# Exploring an antibody interface with a DUF3788 domain-containing protein

The antibody covers a mostly helical surface of its target, a DUF3788 domain-containing protein. One part is rich in charged and polar side chains, while the adjoining part presents a cluster of leucines beside a short loop.

Target sequence: MNWQDAFFQDTKPTFEQINEFINNPLWDKLNKTLVSTYNVEPKLEYSKCSMQRGWNVKYKKRGKSLCTLYPQEGYFKALVIVSESNRVEVDLFINTCCDYIKKIYNEVNFFNGSKWLMIQVDSLLVLNDMLELIKFRA

Starting antibody variable domains: VH: QVQLVQSGAEVKKPGASVKVSCKASGYTLTNYDINWVRQAPGQGLEWMGEIVPDSGRAYYDEKFQGRVTMTRDTSISTAYMELSRLRSDDTAVYYCARDPQLSLLGFDYWGQGTTVTVSS VL: DIQMTQSPSFLSASVGDRVTITCRASQSIYNALAWYQQKPEKAPKRLIYKASTLHSGVPSRFSGSGSGTEFTLTISSLQPEDFATYYCQQFASYPLTFGQGTKLEIK

A model of the two together, with the target as the first chain:
């Protein structure tokens, strides 16, 4: 079942229902880390975007997006933004990341001062690299 | 000091169930995930699953899905693993182990192990 | 599932020898690998994590290397207390699989 078919705009899910849909320890690990590290709370927002339609989970710190999370059955996707002002540091960091993260980073160009990385998070290895990338936004 | 203390040895007949406890001390149980690993006599280590003590959610290796239930009681800092419909090849030492979350660090603390013997 | 294959399964060596144990993953796990030592009748102890980082209190004669699919645990000068079975475990993807083990005996 697709996420967008499970909850429509007028049927906002609870965080428990999101967790049940994903049913993956990576979701628990991610959310616990973001809340504890940055002292922030997640917010649910509905997207009408045809590519990413449905309820998503957003984390922000001081007005900046840390990430946007898109529930899927068995995994999730994460949108992480890399600012061009951090390019040198992130370019060096990417060399230490797994091949999947290297591939995504190199396939996306800077546009209007940022890279928008859509990361499929289905392993601990990818989750760890994603969380390190988020540190550059904080 | 961090310590995981497991319940004592058990002898069971085929078809029965066993419930092994793992009491945590020296840290807050809900800060780290608990994993269960078993080891048949003369064999290697086999990951069974994990429980997230904060939410109470458990995630199992497909091999054990439908026979294993992992739970916890946070009020007494204790995790549990229950294996049902036991058969002779479930004879093993069962370990609980702590996962120091989010760092790919492996399991840093292990219980002493609980021997479960399944015989007719 | 990611399969972890250790070699050799059994190794005999003398005190003072340099010993190398290998672990191969069925697909890339980058550096998401831990090494454990298990003595008879005891729980495993973590020696190394992230392929090469030595756990606090582990003797410096132990070292780990590798990335991707091939990993090694090296004991530079074997001591009598190193008699044990050694396991690798991957942390890249669920289920968190172990290698089958390497039993090290001291001559």
């Amino acid at each position: 079942m697709n996420w967008q078919d499970a909850f429509f705009q007028d049927t906002k899910p609870t965080f428990e229902q999101i967790n049940e849909f994903i049913n993956n320890p990576l979701w628990d690990k991610l959310n616990k880390t973001l809340v504890s590290t940055y002292n922030v709370e997640p917010k649910l927002e509905y997207s009408k975007c045809s590519m990413q339609r449905g309820w998503n989970v957003k984390y922000k710190k001081r007005g900046k997006s840390l990430c946007t999370l898109y529930p899927q059955e068995g995994y999730f996707k994460a949108l992480v933004i890399v600012s061009e002002s951090n390019r040198v540091e992130v370019d060096l960091f990417i060399n230490t990341c797994c091949d999947y993260i290297k591939k995504i980073y190199n396939e996306v160009n800077f546009f209007n001062g940022s890279k928008w990385l859509m990361i499929q998070v289905d392993s601990l290895l990818v989750l760890n690299d994603m969380l390190e990338l988020i540190k550059f936004r904080a | 000091q961090v310590q995981l203390v497991q319940s004592g040895a058990e002898v069971k007949k085929p078809g029965a169930s066993v419930k092994v406890s793992c009491k945590a001390s020296g840290y807050t149980l809900t800060n780290y995930d608990i994993n269960w690993v078993r080891q048949a006599p003369g064999q290697g280590l086999e990951w069974m699953g994990e429980i997230v003590p904060d939410s109470g959610r458990a995630y199992y290796d497909e091999k054990f899905q439908g026979r294993v239930t992992m739970t916890r009681d946070t009020s007494i800092s204790t995790a549990y693993m229950e294996l049902s419909r036991l058969r002779s090849d479930d004879t093993a030492v069962y370990y609980c182990a702590r996962d120091p979350q989010l760092s790919l660090l492996g399991f840093d603390y292990w219980g002493q192990g609980t021997t479960v013997t399944v015989s007719s | 599932d990611i399969q972890m294959t250790q070699s050799p399964s059994f190794l005999s060596a003398s005190v003072g020898d340099r010993v190398t144990i290998t672990c191969r993953a069925s697909q890339s796990i980058y550096n998401a690998l831990a090494w454990y030592q298990q003595k008879p009748e005891k729980a495993p102890k973590r020696l190394i994590y992230k392929a090469s980082t030595l756990h606090s209190g582990v003797p410096s004669r132990f070292s780990g290397s590798g990335s991707g699919t091939e990993f090694t645990l090296t004991i530079s000068s074997l001591q009598p207390e190193d008699f044990a079975t050694y396991y690798c475990q991957q942390f890249a993807s669920y289920p968190l699989t172990f290698g089958q083990g390497t039993k090290l005996e001291i001559k």

The polar part includes target Asp28, Lys29 and Lys32, and the cluster includes target Leu124, Leu125, Leu127 and Leu131. Numbering is sequential along each chain rather than following an antibody scheme. All structures and binding outcomes here are computed, not measured. Each candidate is made from, and compared with, the best design so far, called the template.

## 1. Heavy-chain R57H + light-chain A92W

Q: Heavy-chain Arg57 forms a salt bridge with target Glu16 and contacts Asn19 and Glu20. Light-chain Ala92 makes backbone hydrogen bonds with target Leu124 and Leu125. Would you keep R57H + A92W or drop it?

A: Drop it; predicted binding suffers greatly. The model finds no reliable placement for the antibody. A lost salt bridge or a crowding tryptophan could be responsible, but the pair doesn't separate them.

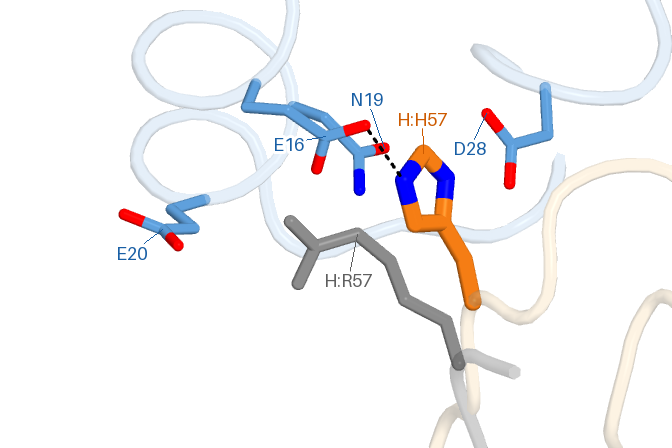
Heavy-chain R57H near target Glu16, Asn19, Glu20 and Asp28, with the old side chain gray, the new one orange and target residues blue. In every panel, a dashed line is a polar contact in that particular model; a bond that most other predictions lack is treated as absent in the text.

## 2. Heavy-chain D33N

Q: Heavy-chain Asp33 forms a salt bridge with target Lys29. Rate D33N: helps, hurts, or neutral?

A: Hurts, by prediction. Asparagine only grazes target Lys29 and Lys32, apparently giving up the charge attraction without adding anything in its place.

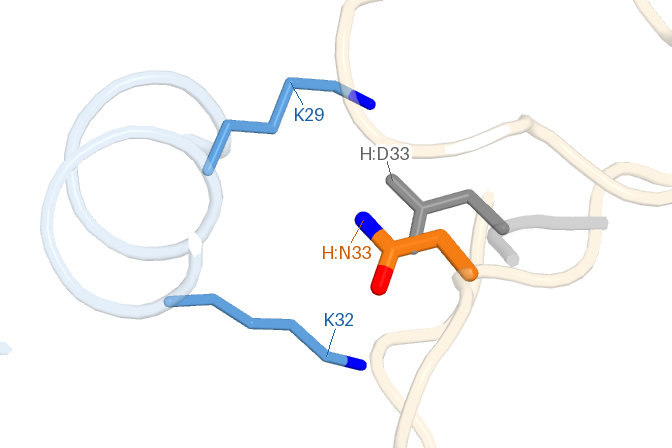
Heavy-chain D33N beside target Lys29 and Lys32.

## 3. Light-chain F91L

Q: Light-chain Phe91 just brushes target Leu124. If F91L were built, would it beat the template at binding?

A: Most likely, yes, and it becomes the template. Leucine makes equally little contact, but other residues shift. Heavy-chain Asp54 meets target Lys32, and heavy-chain Leu102 gains contact with target Leu127 and a backbone hydrogen bond to Asn128. Some heavy-chain packing against target Glu20, Asn23 and Asp28 disappears. The benefit seems indirect, perhaps because the loops settle differently.

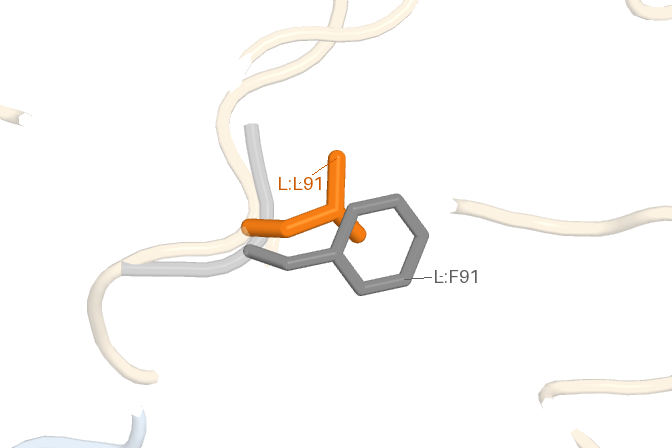
Light-chain F91L, with no target residue near enough to draw.

## 4. Light-chain S93N

Q: Light-chain Ser93 skims target Asp122, Ser123 and Leu124. Would you keep S93N or drop it?

A: Either way; predicted binding hardly shifts, and the template keeps serine. Asparagine hydrogen-bonds to the backbone of target Asp122 and rests against Ser123, while heavy-chain Leu102 loses its bond to target Asn128. The gain and loss may cancel.

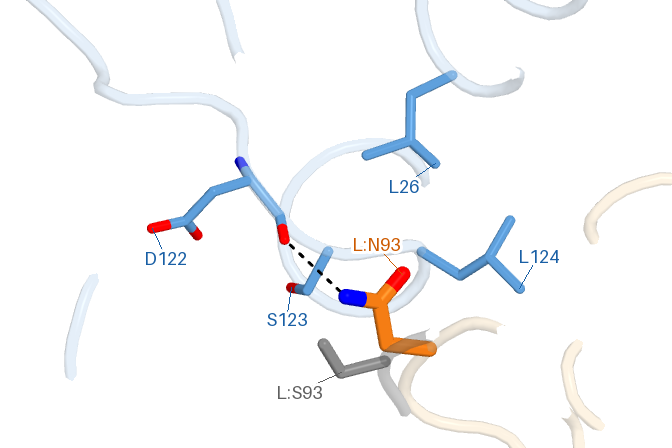
Light-chain S93N with target Leu26, Asp122, Ser123 and Leu124.

## 5. Light-chain A92M

Q: Light-chain Ala92 pairs its backbone with target Leu124 and Leu125 and nestles against the latter. Does A92M help, hurt, or change nothing?

A: It is predicted to hurt badly, and no convincing bound arrangement emerges. With the two backbones so close, there is probably no room for a long side chain.

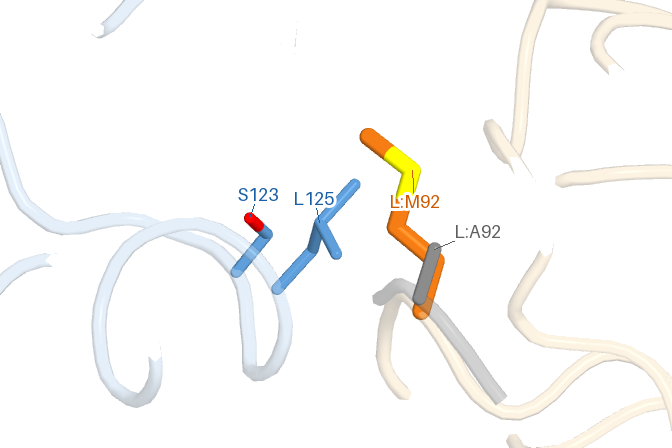
Light-chain A92M beside target Ser123 and Leu125.

## 6. Heavy-chain D33F

Q: Heavy-chain Asp33 pairs its charge with target Lys29. Assuming D33F were built, would it outbind the template?

A: Most likely, yes, so it is carried forward. The ring lies against target Asp28 and Lys29, and heavy-chain Asp99 picks up a salt bridge to that lysine. Heavy-chain Val52 gains contact with target Asp28, as does light-chain Tyr30 with target Thr96, though heavy-chain contacts to target Lys32 and Asn128 lapse. Phenylalanine plausibly covers the lysine's hydrocarbon stem while another acid satisfies its charged tip.

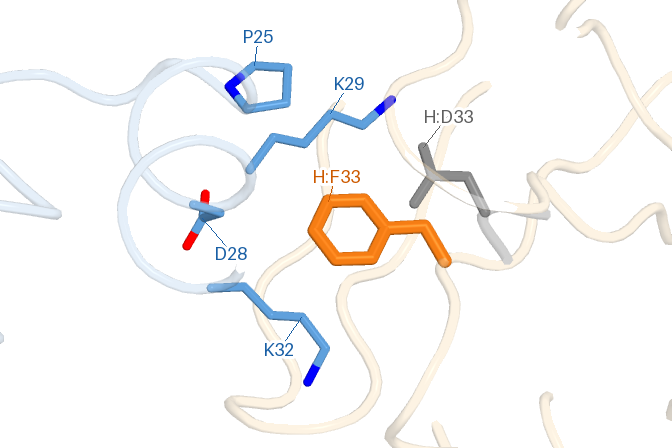
Heavy-chain D33F with target Pro25, Asp28, Lys29 and Lys32.

## 7. Heavy-chain F33Y

Q: Heavy-chain Phe33 now rests on target Asp28 and Lys29. Would you keep or drop F33Y, which adds a hydroxyl?

A: Drop it; modelled binding falls sharply. Tyrosine retains the contact with target Lys29 but loses Asp28. The hydroxyl may displace the ring or be buried without a good partner.

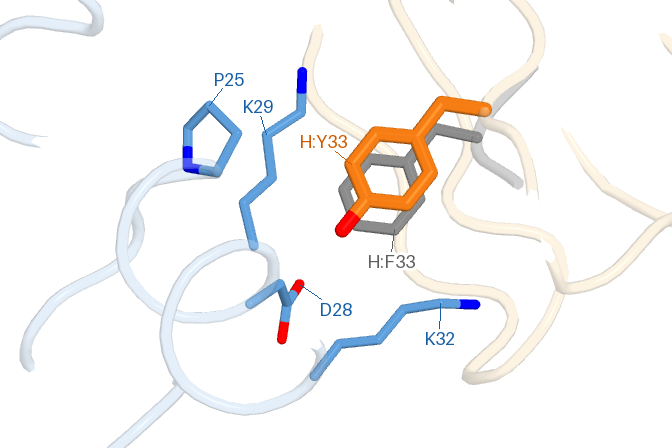
Heavy-chain F33Y with target Pro25, Asp28, Lys29 and Lys32.

## 8. Heavy-chain Y59I

Q: Heavy-chain Tyr59 spans target Asn23, Asn24, Pro25 and Asp28, hydrogen-bonding to the last. Rate Y59I: helps, hurts, or neutral?

A: Hurts, by a wide predicted margin. Isoleucine reaches only target Pro25, and light-chain Tyr94 loses a hydrogen bond to target Lys29, although heavy-chain Asp54 regains target Lys32. A shorter, branched side chain seems unable to replace the broad ring and its hydroxyl.

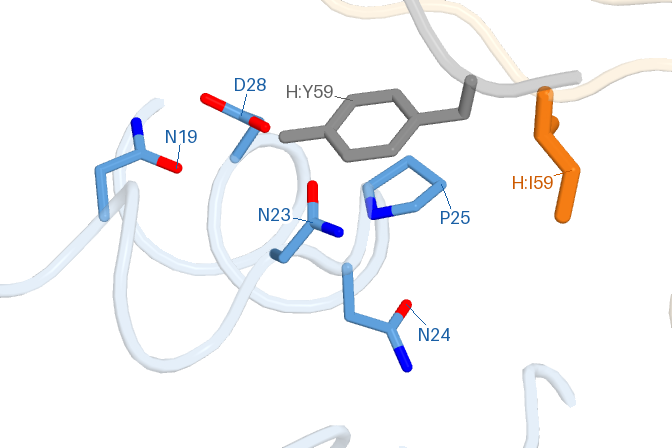
Heavy-chain Y59I with target Asn19, Asn23, Asn24, Pro25 and Asp28.

## 9. Heavy-chain L104G + light-chain Y94L

Q: Heavy-chain Leu104 contacts target Leu124 and Asn128. Light-chain Tyr94 sits against target Pro25 and Leu124 and hydrogen-bonds to Lys29. Would L104G + Y94L bind better than the template?

A: Probably not; it is expected to fall far short. No dependable structure of the complex results. Both substitutions trim side chains around target Leu124, which may undermine the interface, but neither can be blamed alone.

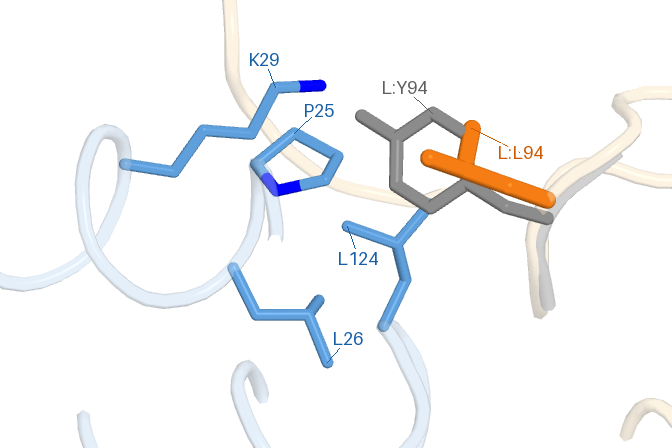
Light-chain Y94L, overlaid on the template's pose, with target Pro25, Leu26, Lys29 and Leu124.

## 10. Heavy-chain S55G

Q: Heavy-chain Ser55 makes only glancing contact with target Asp28. Would you keep S55G or drop it?

A: Drop it; computed binding suffers. Glycine has no lasting contact with the target. Nearby, heavy-chain Arg57 moves its hydrogen bond to the backbone of target Asn19 and gains a salt bridge with Asp28. These contacts don't explain the decline, though glycine might make the loop too flexible.

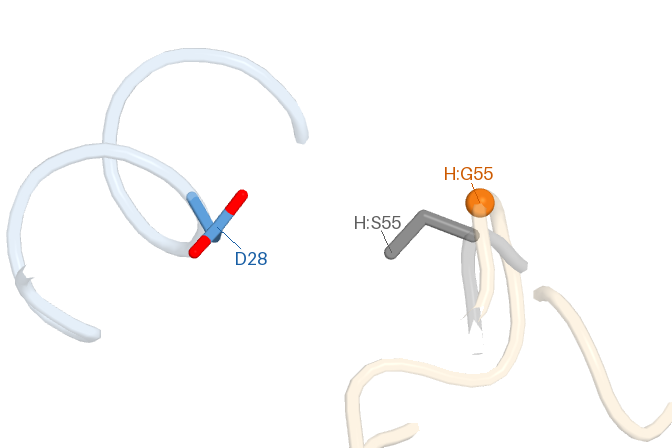
Heavy-chain S55G beside target Asp28.

## 11. Heavy-chain F33M

Q: Heavy-chain Phe33 covers target Asp28 and Lys29. Is F33M helpful, harmful, or neutral?

A: Harmful, the prediction says. Methionine touches the same two residues, but heavy-chain Tyr59 loses its packing against target Asp28. A flexible chain may support this region less well than a flat, rigid ring.

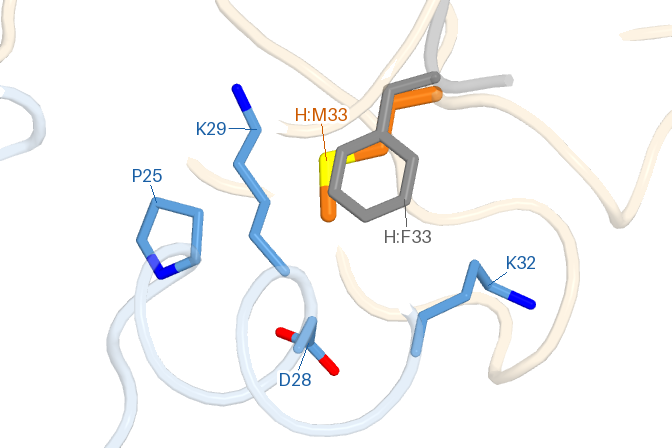
Heavy-chain F33M with target Pro25, Asp28, Lys29 and Lys32.

## 12. Light-chain A92V

Q: Light-chain Ala92 bonds backbone to backbone with target Leu124 and Leu125. If A92V were built, would it beat the template?

A: Probably not; its predicted binding is far weaker. Valine keeps the bond to target Leu124 but loses the one to Leu125. As with the larger replacements here, extra bulk probably interferes with the backbones' close approach.

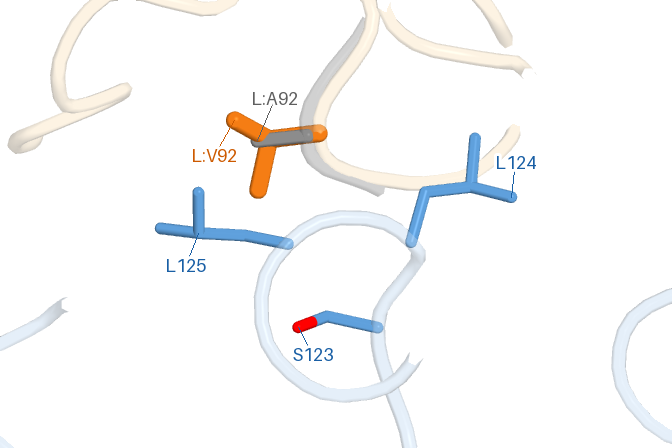
Light-chain A92V with target Ser123, Leu124 and Leu125.

## 13. Heavy-chain S103L + light-chain S93N

Q: Heavy-chain Ser103 lightly brushes target Lys29 and Leu124, while light-chain Ser93 now has no consistent target contact. Would you keep S103L + S93N or drop it?

A: Keep it; predicted binding improves, and both substitutions join the template. The leucine fits against target Lys29, Leu127, Asn128 and Leu131. The asparagine again bonds to the backbone of target Asp122 and touches Ser123. Because S93N alone is about neutral, the leucine's nonpolar packing is the likelier cause, although that comparison rests on an earlier template.

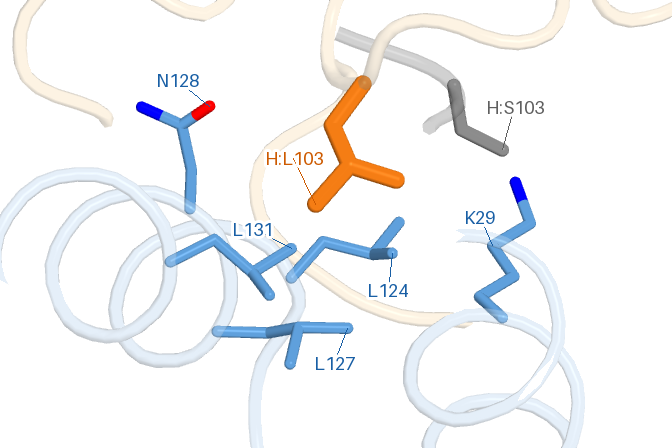
Heavy-chain S103L, with the earlier binder overlaid on the candidate's pose, near target Lys29, Leu124, Leu127, Asn128 and Leu131.

## 14. Heavy-chain F33Q + light-chain N93Q

Q: Heavy-chain Phe33 lies on target Asp28 and Lys29, and light-chain Asn93 engages target Asp122 and Ser123. Rate F33Q + N93Q: helps, hurts, or neutral?

A: Hurts, as modelled. Heavy-chain Gln33 scarcely reaches target Lys29, and light-chain Gln93 only skims target Ser123 and Leu124. Heavy-chain Glu50 loses its salt bridge to target Lys29, while light-chain Ala92 gains packing against target Leu125. Both substituted sites lose contact, so either could contribute.

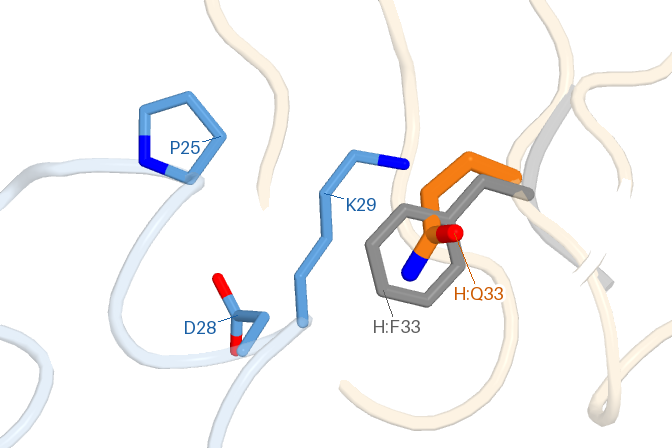
Heavy-chain F33Q with target Pro25, Asp28 and Lys29.

## 15. Heavy-chain E50K

Q: Heavy-chain Glu50 forms a salt bridge with target Lys29. Assuming E50K were built, would it outbind the template?

A: Probably not; it is predicted to fall far behind. The model cannot place the antibody with confidence. Reversing the charge likely turns attraction to target Lys29 into repulsion.

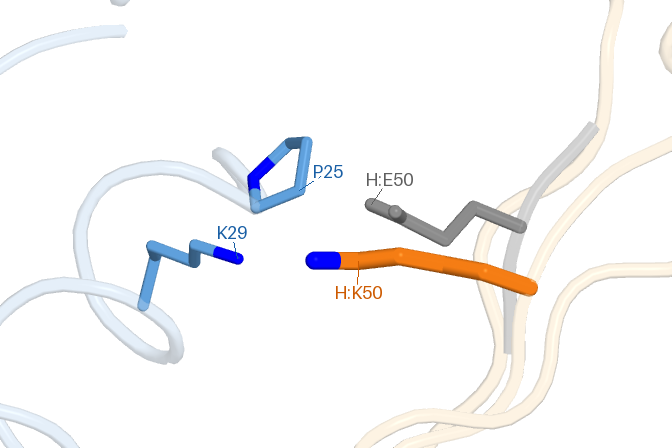
Heavy-chain E50K beside target Pro25 and Lys29.

## The resulting design

The best design combines heavy-chain D33F + S103L with light-chain F91L + S93N. It is predicted to bind far better than the starting antibody, through a confidently modelled interface.

Final sequence: VH: QVQLVQSGAEVKKPGASVKVSCKASGYTLTNYFINWVRQAPGQGLEWMGEIVPDSGRAYYDEKFQGRVTMTRDTSISTAYMELSRLRSDDTAVYYCARDPQLLLLGFDYWGQGTTVTVSS VL: DIQMTQSPSFLSASVGDRVTITCRASQSIYNALAWYQQKPEKAPKRLIYKASTLHSGVPSRFSGSGSGTEFTLTISSLQPEDFATYYCQQLANYPLTFGQGTKLEIK

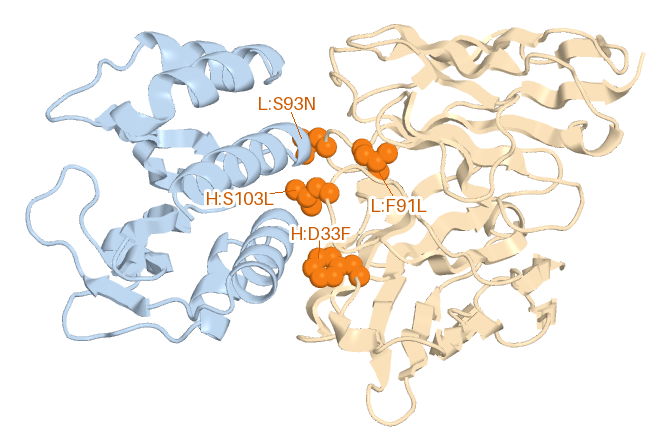
The whole final complex, with the target pale blue, the antibody pale orange and the substituted side chains as orange spheres.

## What this target wants from a binder

The predictions favor surrounding target Lys29 with both charge and nonpolar surface: acids at heavy-chain positions 50 and 99, phenylalanine at 33 and leucine at 103, which also reaches the target's leucine cluster. They also favor heavy-chain Tyr59, with its broad contact from target Asn23 to Pro25 and its hydrogen bond to Asp28.

Beside target Leu124 and Leu125, they favor small light-chain Ala92 and its backbone hydrogen bonds. Light-chain Leu91 appears to help indirectly, and light-chain Asn93 fits without a clear benefit of its own. Heavy-chain Leu104 and light-chain Tyr94 look worth preserving, though they are tested only together.

The predictions argue against extra bulk at light-chain position 92. On the heavy chain, they disfavor lysine at 50, glycine at 55, isoleucine at 59, and exchanging Phe33 even for tyrosine or methionine.